The target is small ribosomal subunit protein uS11 from Nostoc sp.

Target sequence: MARQPTKKSGSKKQKRNVPNGMAYIQSTFNNSIVTITDQNGDVISWASAGSSGFKGAKKGTPFAAQTAAESAARRAIDQGMRQIEVMVSGPGAGRETAIRALQGAGLEITLIRDITPIPHNGCRPPKRRRV

Starting minibinder: GFSPEEARLYRRLTELFEELIRRMDRIMDRAAREGLPDAEEIAELERLYMRSVGQPEFRRVMREAAAR

Predicted starting complex, target first:
């Protein structure tokens, strides 16, 4: 720990000052990845349930997802983030827990969008054909 | 719903992470039987992650979502 999280003048405590950002959560049965970016898509912080909670993955994917989301959120908050919009992809169990953890760490979620792809062969809609 | 271009972009984003997630799942399954993953496996996961978020599709999707 930097014992004195004080600001030495000049060194700046304003690391990035990113009040608005985005979160991308992708989850499976056993794992979740949480990525927090600024509005340009540059990654501010990330964590995964797999790398940070292997034992959690065995005992409960939601717990590992919570831990990952809390870690990523705290780093983003340290850089001034206050509000995020969330995009989620994948099964709901780990992603819902991750979303709650982002709120619990102190981020205000302004929008949640499910971008889960439709599992088709080739992902092409049969509605129209394009050349 | 999503436009065809958005749907394609979101699918590409998900595909970029599928390899990473599959590798994580294999490591977690092996850890259940053989022990914890070693430092090289963790470093490989980190490299795969950084490669995935460096893809133009990832940045484009995040930027487009922020613009909406």
């Amino acid at each position: 720990m930097a014992r004195q999280p004080t600001k030495k003048s000049g060194s700046k405590k304003q690391k990035r000052n990113v009040p608005n950002g985005m979160a991308y959560i992708q989850s499976t049965f056993n794992n979740s990845i949480v990525t927090i970016t600024d509005q340009n898509g540059d990654v501010i912080s990330w964590a995964s349930a797999g790398s940070s909670g292997f034992k959690g993955a065995k005992k409960g994917t939601p717990f590992a997802a919570q831990t990952a989301a809390e870690s990523a959120a705290r780093r983003a908050i340290d850089q001034g983030m206050r509000q995020i919009e969330v995009m989620v992809s994948g099964p709901g169990a780990g992603r819902e827990t991750a979303i709650r953890a982002l709120q619990g760490a102190g981020l205000e979620i302004t929008l949640i969008r499910d971008i889960t792809p439709i599992p088709h062969n080739g992902c092409r809609p049969p509605k129209r054909r394009r050349v | 719903g999503f436009s065809p271009e958005e749907a394609r972009l979101y699918r590409r984003l998900t595909e970029l992470f599928e390899e990473l997630i599959r590798r994580m799942d294999r490591i977690m399954d092996r850890a259940a039987r053989e022990g914890l993953p070693d430092a090289e496996e963790i470093a490989e996961l980190e490299r795969l992650y950084m490669r995935s978020v460096g893809q133009p599709e990832f940045r484009r999707v995040m930027r487009e979502a922020a613009a909406r």

Every structure and effect on binding below is a computed prediction, presumably a reasonable guess, and none has been measured.

The first variant puts F2L/T14V/I21D/L36D into the binder. Phe2 rests on target Ile115, Thr14 hydrogen-bonds to target Gln26 and Ser89, Ile21 sits on target Gln26, Thr28 and Ile33, and loop residue Leu36 has no steady partner. The variant scores far below the start, and the binder can no longer be placed reliably. Pressing a charged aspartate against the target's sheet at binder position 21 is a plausible cause, though none of the mutations is isolated.

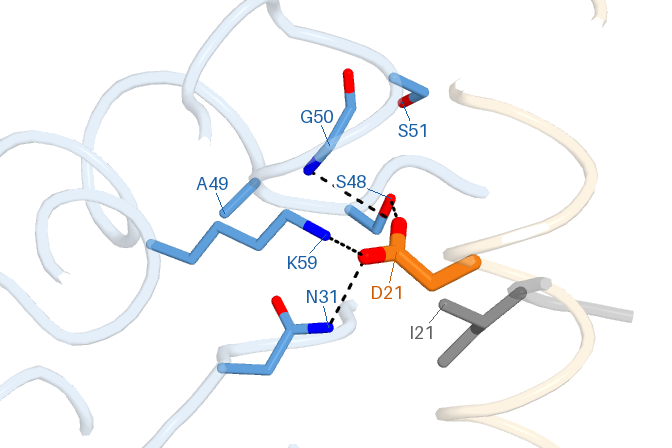
I21D near target Asn31, Ser48 and Lys59, with the old binder overlaid on the new pose (old side chain gray, new orange, target blue). Each close-up shows one of several predicted models, with close polar atoms joined by dashes; the text counts only contacts that most of the models share.

Y49F/A65V changes helices 2 and 3. Binder Tyr49 lies against target Ile33 and Trp46 and hydrogen-bonds to Thr35, while Ala65 touches target Met87. The pair is expected to help a lot and becomes the running best. The pose shifts: Phe49 contacts target Thr35, Val43 and Trp46, Val65 meets target Tyr24, and binder Asp25 gains polar contacts with target Asn31 and Lys59. Valine offers an aromatic ring more nonpolar surface than alanine does, but this comparison alone cannot divide the credit.

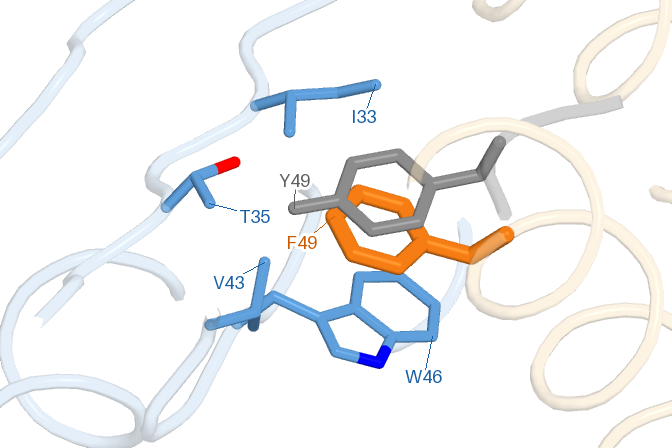
Y49F with target Ile33, Thr35, Val43 and Trp46.

Next is Y10F/G35Q/L45M/R63S. Binder Tyr10 hydrogen-bonds to target Arg113 and leans on Ile115, Leu45 touches target Ser51, and the binder's Gly35 and Arg63 only graze the surface. The variant scores level with the running best and is not kept. Phe10 retains target Ile115 but loses Arg113, Met45 moves to target Gly50, and Ser63 bonds to the backbone of target Asn40. Small gains and losses may cancel.

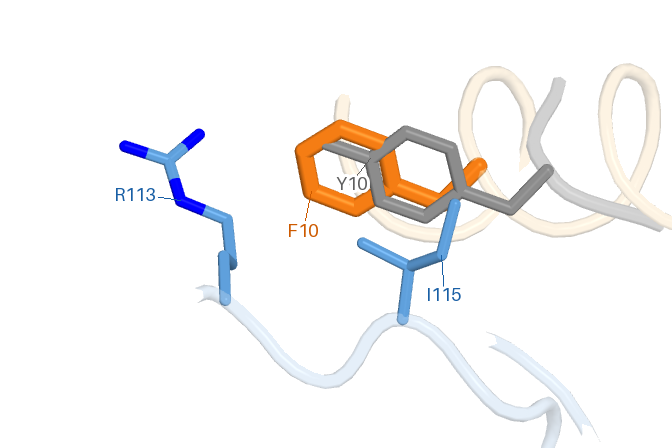
Y10F beside target Arg113 and Ile115.

D25N/F49Y/V65A restores the starting residues at binder positions 49 and 65 and neutralizes Asp25, which forms a salt bridge with target Lys59. Going in, Phe49 covers target Thr35, Val43 and Trp46, and Val65 touches target Tyr24. The combination is expected to hurt. Asn25 still hydrogen-bonds to target Asn31 and Lys59, and Tyr49 regains its bond to target Thr35, but Ala65 trades target Tyr24 for Met87. Losing either the ring contact or the salt bridge could be responsible.

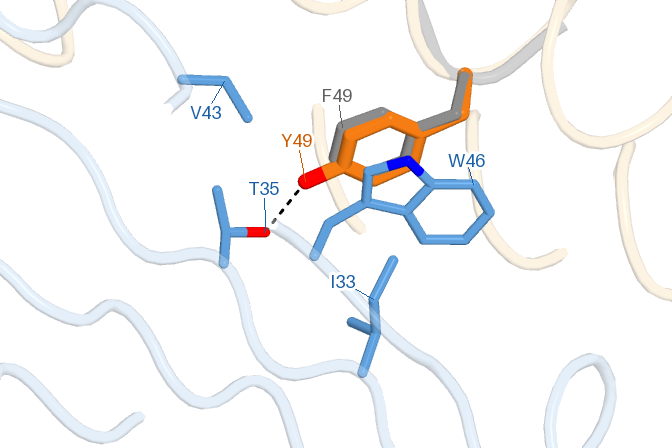
F49Y among target Ile33, Thr35, Val43 and Trp46.

In F2Y/I21A/D25N/E46D, the outgoing binder residues are Phe2 (on target Arg113 and Ile115), Ile21 (on Gln26, Asn31 and Ile33), Asp25 (on Asn31 and Lys59) and Glu46 (on Trp46). This scores below the running best. Tyr2 and Asp46 make new hydrogen bonds, to the backbone of target Thr116 and to Trp46, but Ala21 no longer reaches target Gln26. Binder Tyr10 and Phe17 also let go of target Arg113 and Tyr24, so the new bonds perhaps fail to repay the lost packing.

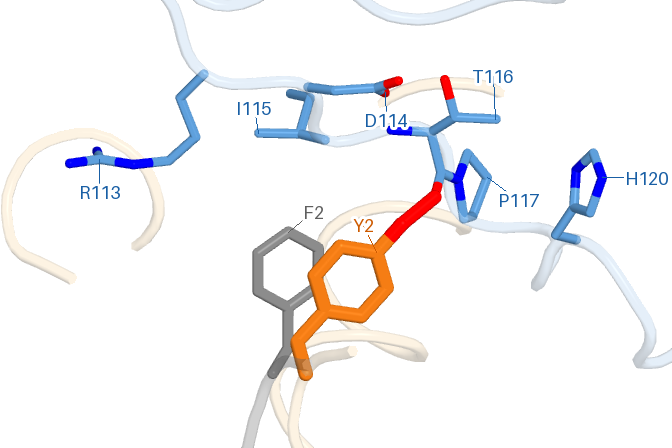
F2Y with target Arg113, Ile115, Thr116 and their neighbors.

D25N/F49Y changes only the binder aspartate paired with target Lys59 and the phenylalanine over target Thr35, Val43 and Trp46. It is expected to make little difference. Asn25 hydrogen-bonds to target Asn30, Asn31 and Lys59, and Tyr49 to target Thr35. Since the same mutations plus V65A score below the running best, binder Val65 appears to matter in this background, probably through its packing against target Tyr24.

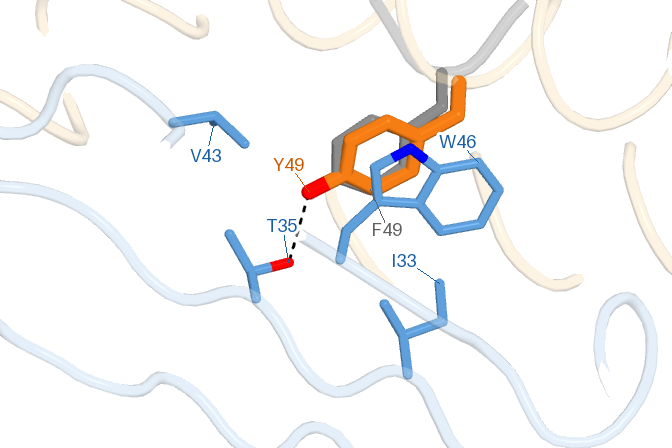
F49Y facing target Ile33, Thr35, Val43 and Trp46.

A7E/D25N/F49Y repeats that pair and also replaces Ala7, a helix 1 residue that just brushes target His120. The result is a tie, leaving the running best unchanged. Glu7 hydrogen-bonds to that histidine, while Asn25 and Tyr49 bond to target Asn31 and Thr35. An exposed hydrogen bond often earns little because it replaces bonds to water, which may apply to Glu7.

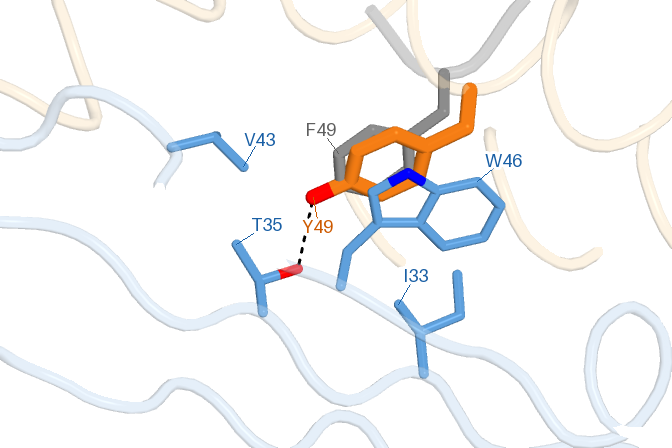
F49Y and the surrounding target residues Ile33, Thr35, Val43 and Trp46.

T14V/R59N/A66Y involves helices 1 and 3. Binder Thr14 bonds to target Ser89 and touches Pro117, Arg59 forms a salt bridge with target Asp42, and Ala66 skims target Met22, Tyr24 and the loop from Gln39 to Gly41. The set is expected to hurt badly, and no dependable pose emerges. A tyrosine may be too bulky for the space around binder position 66, although removing the salt bridge could contribute too.

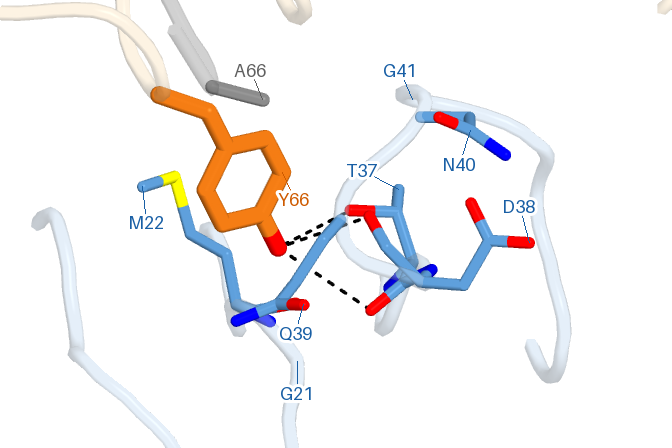
A66Y near target Met22, Thr37, Gln39 and Asn40.

Y10L/D25Y/M28H/D29E lies entirely in helix 1. Binder Tyr10 engages target Arg113 and Ile115, Asp25 holds target Asn31 and Lys59, Met28 rests on target Gly50, and Asp29 is at the edge of contact with that same lysine. The variant scores far below the running best. Its placement is too uncertain to read contacts from, but rigid rings at binder positions 25 and 28 might fit poorly against the target.

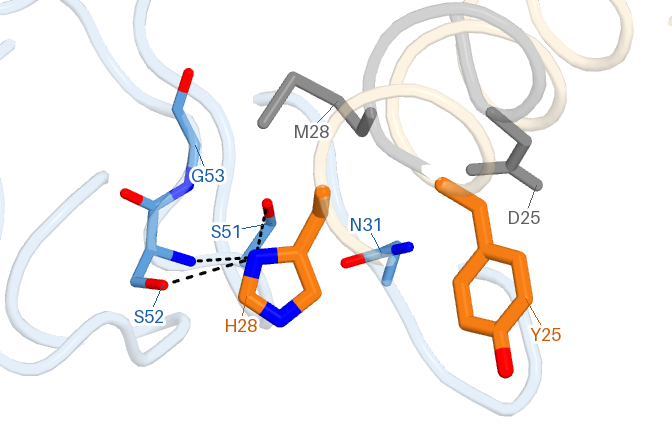
M28H and D25Y near target Asn31, Ser51, Ser52 and Gly53, with the old binder overlaid on the new pose.

A7E/D25N/E41M/F49Y revisits binder Ala7, Asp25 and Phe49, which sit by target His120, Lys59 and Trp46 respectively, and adds Glu41, a helix 2 residue with no steady contact. It scores above the running best, and all four mutations carry forward. Met41 lies across target Gly50, Gly53 and Lys55, and the backbone of binder Leu36 bonds to that lysine. The other three mutations tie without E41M, so the gain points to the methionine. Glycines leave the target's backbone exposed, and a flexible, uncharged side chain can presumably settle against it.

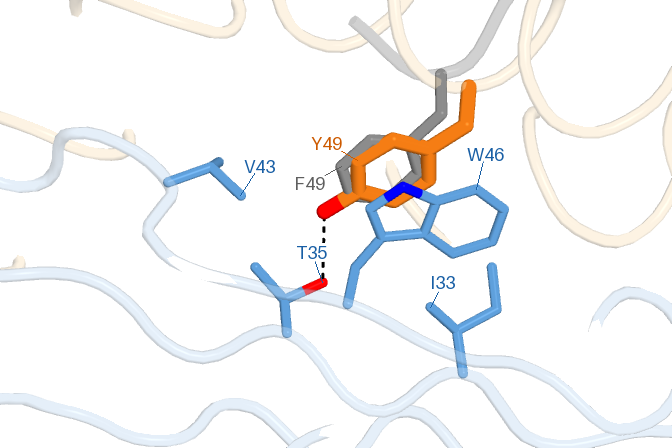
F49Y shown against target Ile33, Thr35, Val43 and Trp46.

With F17Y/N25D/V65A, the binder residues replaced are Phe17 on target Gln26, Asn25 on target Asn31 and Lys59, and Val65 on target Tyr24. Predicted binding is about unchanged, and the variant is set aside. Tyr17 adds target Ile33 and a hydrogen bond to Thr35, and Asp25 recovers its salt bridge. Ala65 stays on target Tyr24 this time, so either the smaller residue costs less here or the other changes offset it.

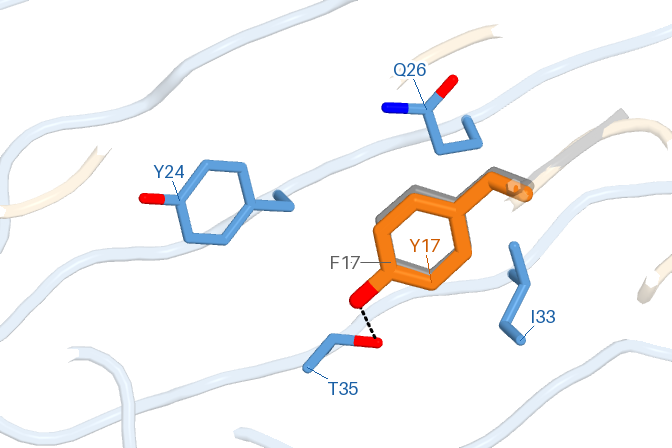
F17Y with target Tyr24, Gln26, Ile33 and Thr35.

F2Y/T14V/I21A/Y49F alters binder Phe2 (on target Arg113 and Ile115), Thr14 (on Ser89 and Pro117), Ile21 (on Gln26, Thr28 and Ile33) and Tyr49 (on Thr35 and Trp46). It scores on a par with the running best, which stays. Val14 nestles among target Ser89, Ile115 and Pro117, Tyr2 bonds to the backbone of target Asp114, Ala21 makes only glancing contact, and Phe49 keeps its neighbors without a hydrogen bond. Nonpolar packing apparently can stand in for the hydroxyls at binder positions 14 and 49.

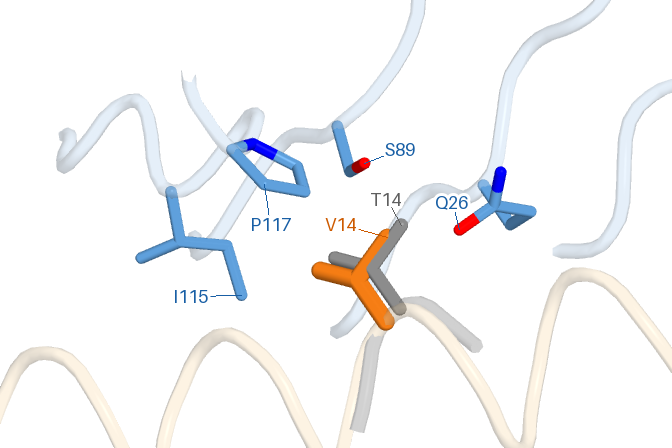
T14V with target Gln26, Ser89, Ile115 and Pro117.

D38Q/M41Q puts two glutamines in helix 2, where Asp38 forms a salt bridge with target Lys55 and Met41 covers target Gly50, Gly53 and Lys55. The pair is expected neither to help nor to hurt, and is not adopted. Gln38 loses the bridge, but Gln41 hydrogen-bonds to the backbone of target Gly50, and binder Arg59 and Arg68 pair with target Asp42 and Glu85. Glutamine, also long and uncharged, may be a workable substitute for methionine.

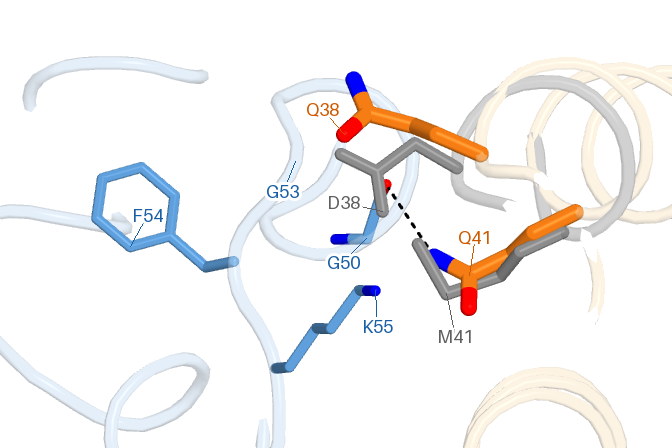
M41Q and D38Q beside target Gly50, Gly53, Phe54 and Lys55.

M24N/N25W/R63S replaces binder Met24, which lies on target Ile33 and Trp46, along with Asn25, bonded to target Asn31, and Arg63, loosely near target Asn40 and Gly41. It scores far below the running best. Contacts do form: Asn24 bonds to target Asn31 and still touches Ile33, Trp25 spreads over target Asn30, Asn31 and Lys59, and Ser63 bonds to the backbone of target Asn40. R63S has already appeared in a neutral variant, so the likelier problems are a polar residue on a hydrophobic patch and the tryptophan's bulk.

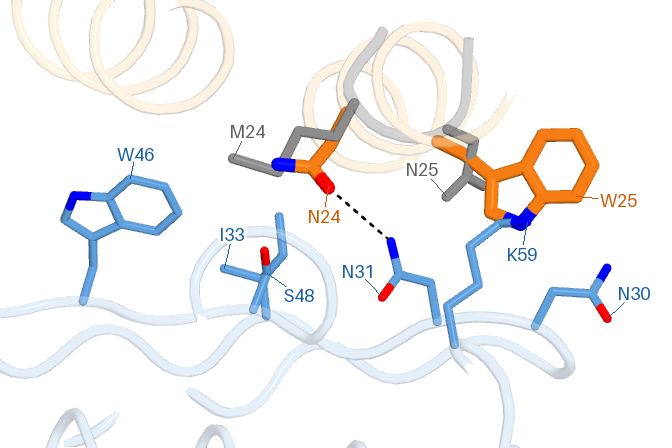
M24N and N25W with target Asn30, Asn31, Ile33, Trp46, Ser48 and Lys59.

F17Y/E19D/G54S/V65A changes binder Phe17 and Val65, which touch target Gln26 and Tyr24, plus binder Glu19 and Gly54, which have no steady partners. This is expected to hurt. Tyr17 again bonds to target Thr35, Ala65 remains on target Tyr24, and Asp19 and Ser54 stay out of the interface. The contacts do not explain the drop, though aspartate's weaker preference for helices could play a part.

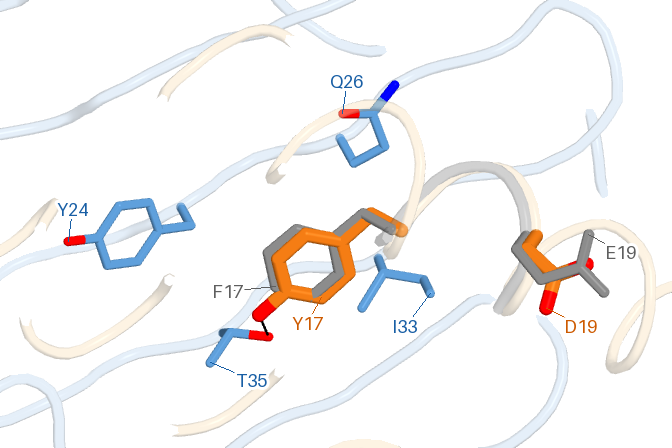
F17Y and E19D with target Tyr24, Gln26, Ile33 and Thr35.

In E7F/L20K/M41N, binder Glu7 starts out grazing target Ile118, Leu20 sits on target Ile33, and Met41 spans target Gly50, Gly53 and Lys55. The variant falls far below the running best and has no trustworthy pose. Lysine would bring a charge onto the target's hydrophobic Ile33, and asparagine may be too short to replace the methionine, but these effects cannot be separated.

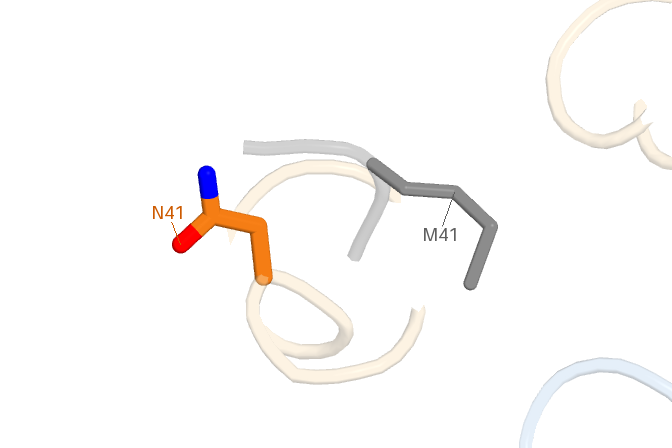
M41N with the old binder overlaid on the new pose and no target residue near enough to draw.

T14V/I21A/L45T changes binder Thr14 on target Ser89 and Pro117, Ile21 on target Gln26, Thr28 and Ile33, and Leu45 on target Gly50. It is expected to help slightly and becomes the running best. Val14 swaps its hydrogen bond for packing that includes target Ile115, the backbone of Ala21 bonds to target Asn31, and Thr45 touches target Gly50 and Ser51. Smaller side chains may let the helices seat more closely, though no single mutation can claim the gain.

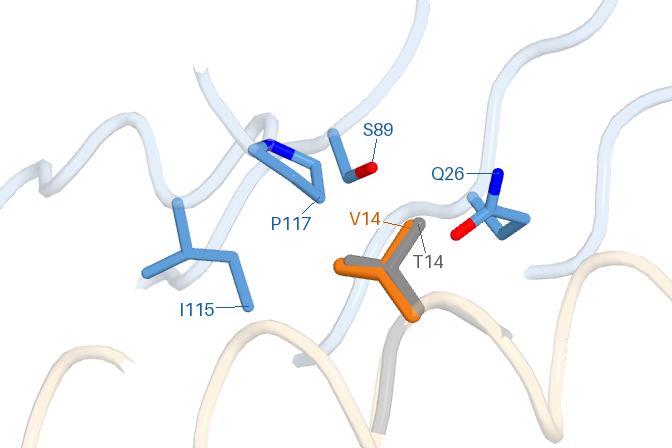
T14V among target Gln26, Ser89, Ile115 and Pro117.

That variant is the overall best. It carries A7E/T14V/I21A/D25N/E41M/L45T/A65V, scores far above the start and has a confidently predicted interface.

Final sequence: GFSPEEERLYRRLVELFEELARRMNRIMDRAAREGLPDAEMIAETERLYMRSVGQPEFRRVMREVAAR

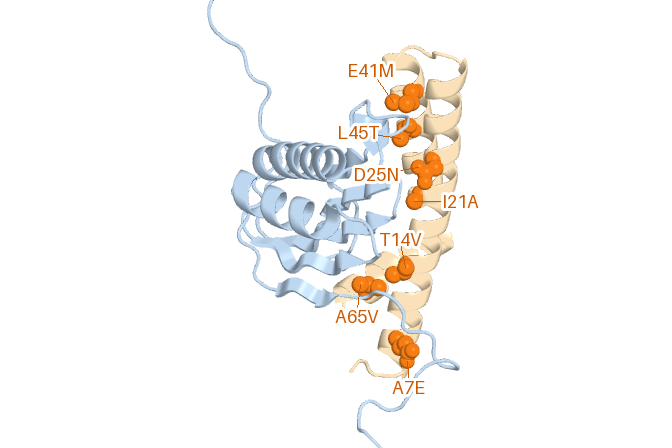
The final complex, with the target pale blue, the binder pale orange and side chains that differ from the start as orange spheres.

The predictions favor a binder that covers the target's sheet with hydrophobic side chains: Leu20 and Met24 on target Ile33, an aromatic ring at position 49 on target Trp46 (tyrosine or phenylalanine), and Leu13, Phe17, Met62 and Val65 around target Tyr24. Valine is the safer choice than alanine at 65. At one end, binder Phe2, Tyr10 and a valine or threonine at 14 cover target Arg113, Ile115 and Pro117. At the other, the predictions favor a long, uncharged residue at binder position 41 against target Gly50, and asparagine or aspartate at 25 facing target Asn31 and Lys59. Binder positions 21 and 45 can be small.

What to avoid is less certain, because those mutations come in groups. The variants predicted to bind worst put a charge at binder position 20 or 21, a short polar residue at 24, or a bulky ring at 25 or 66. Extra hydrogen bonds around the rim seem to add little, so the predictions favor preserving the nonpolar core first and extending the packing at its edges.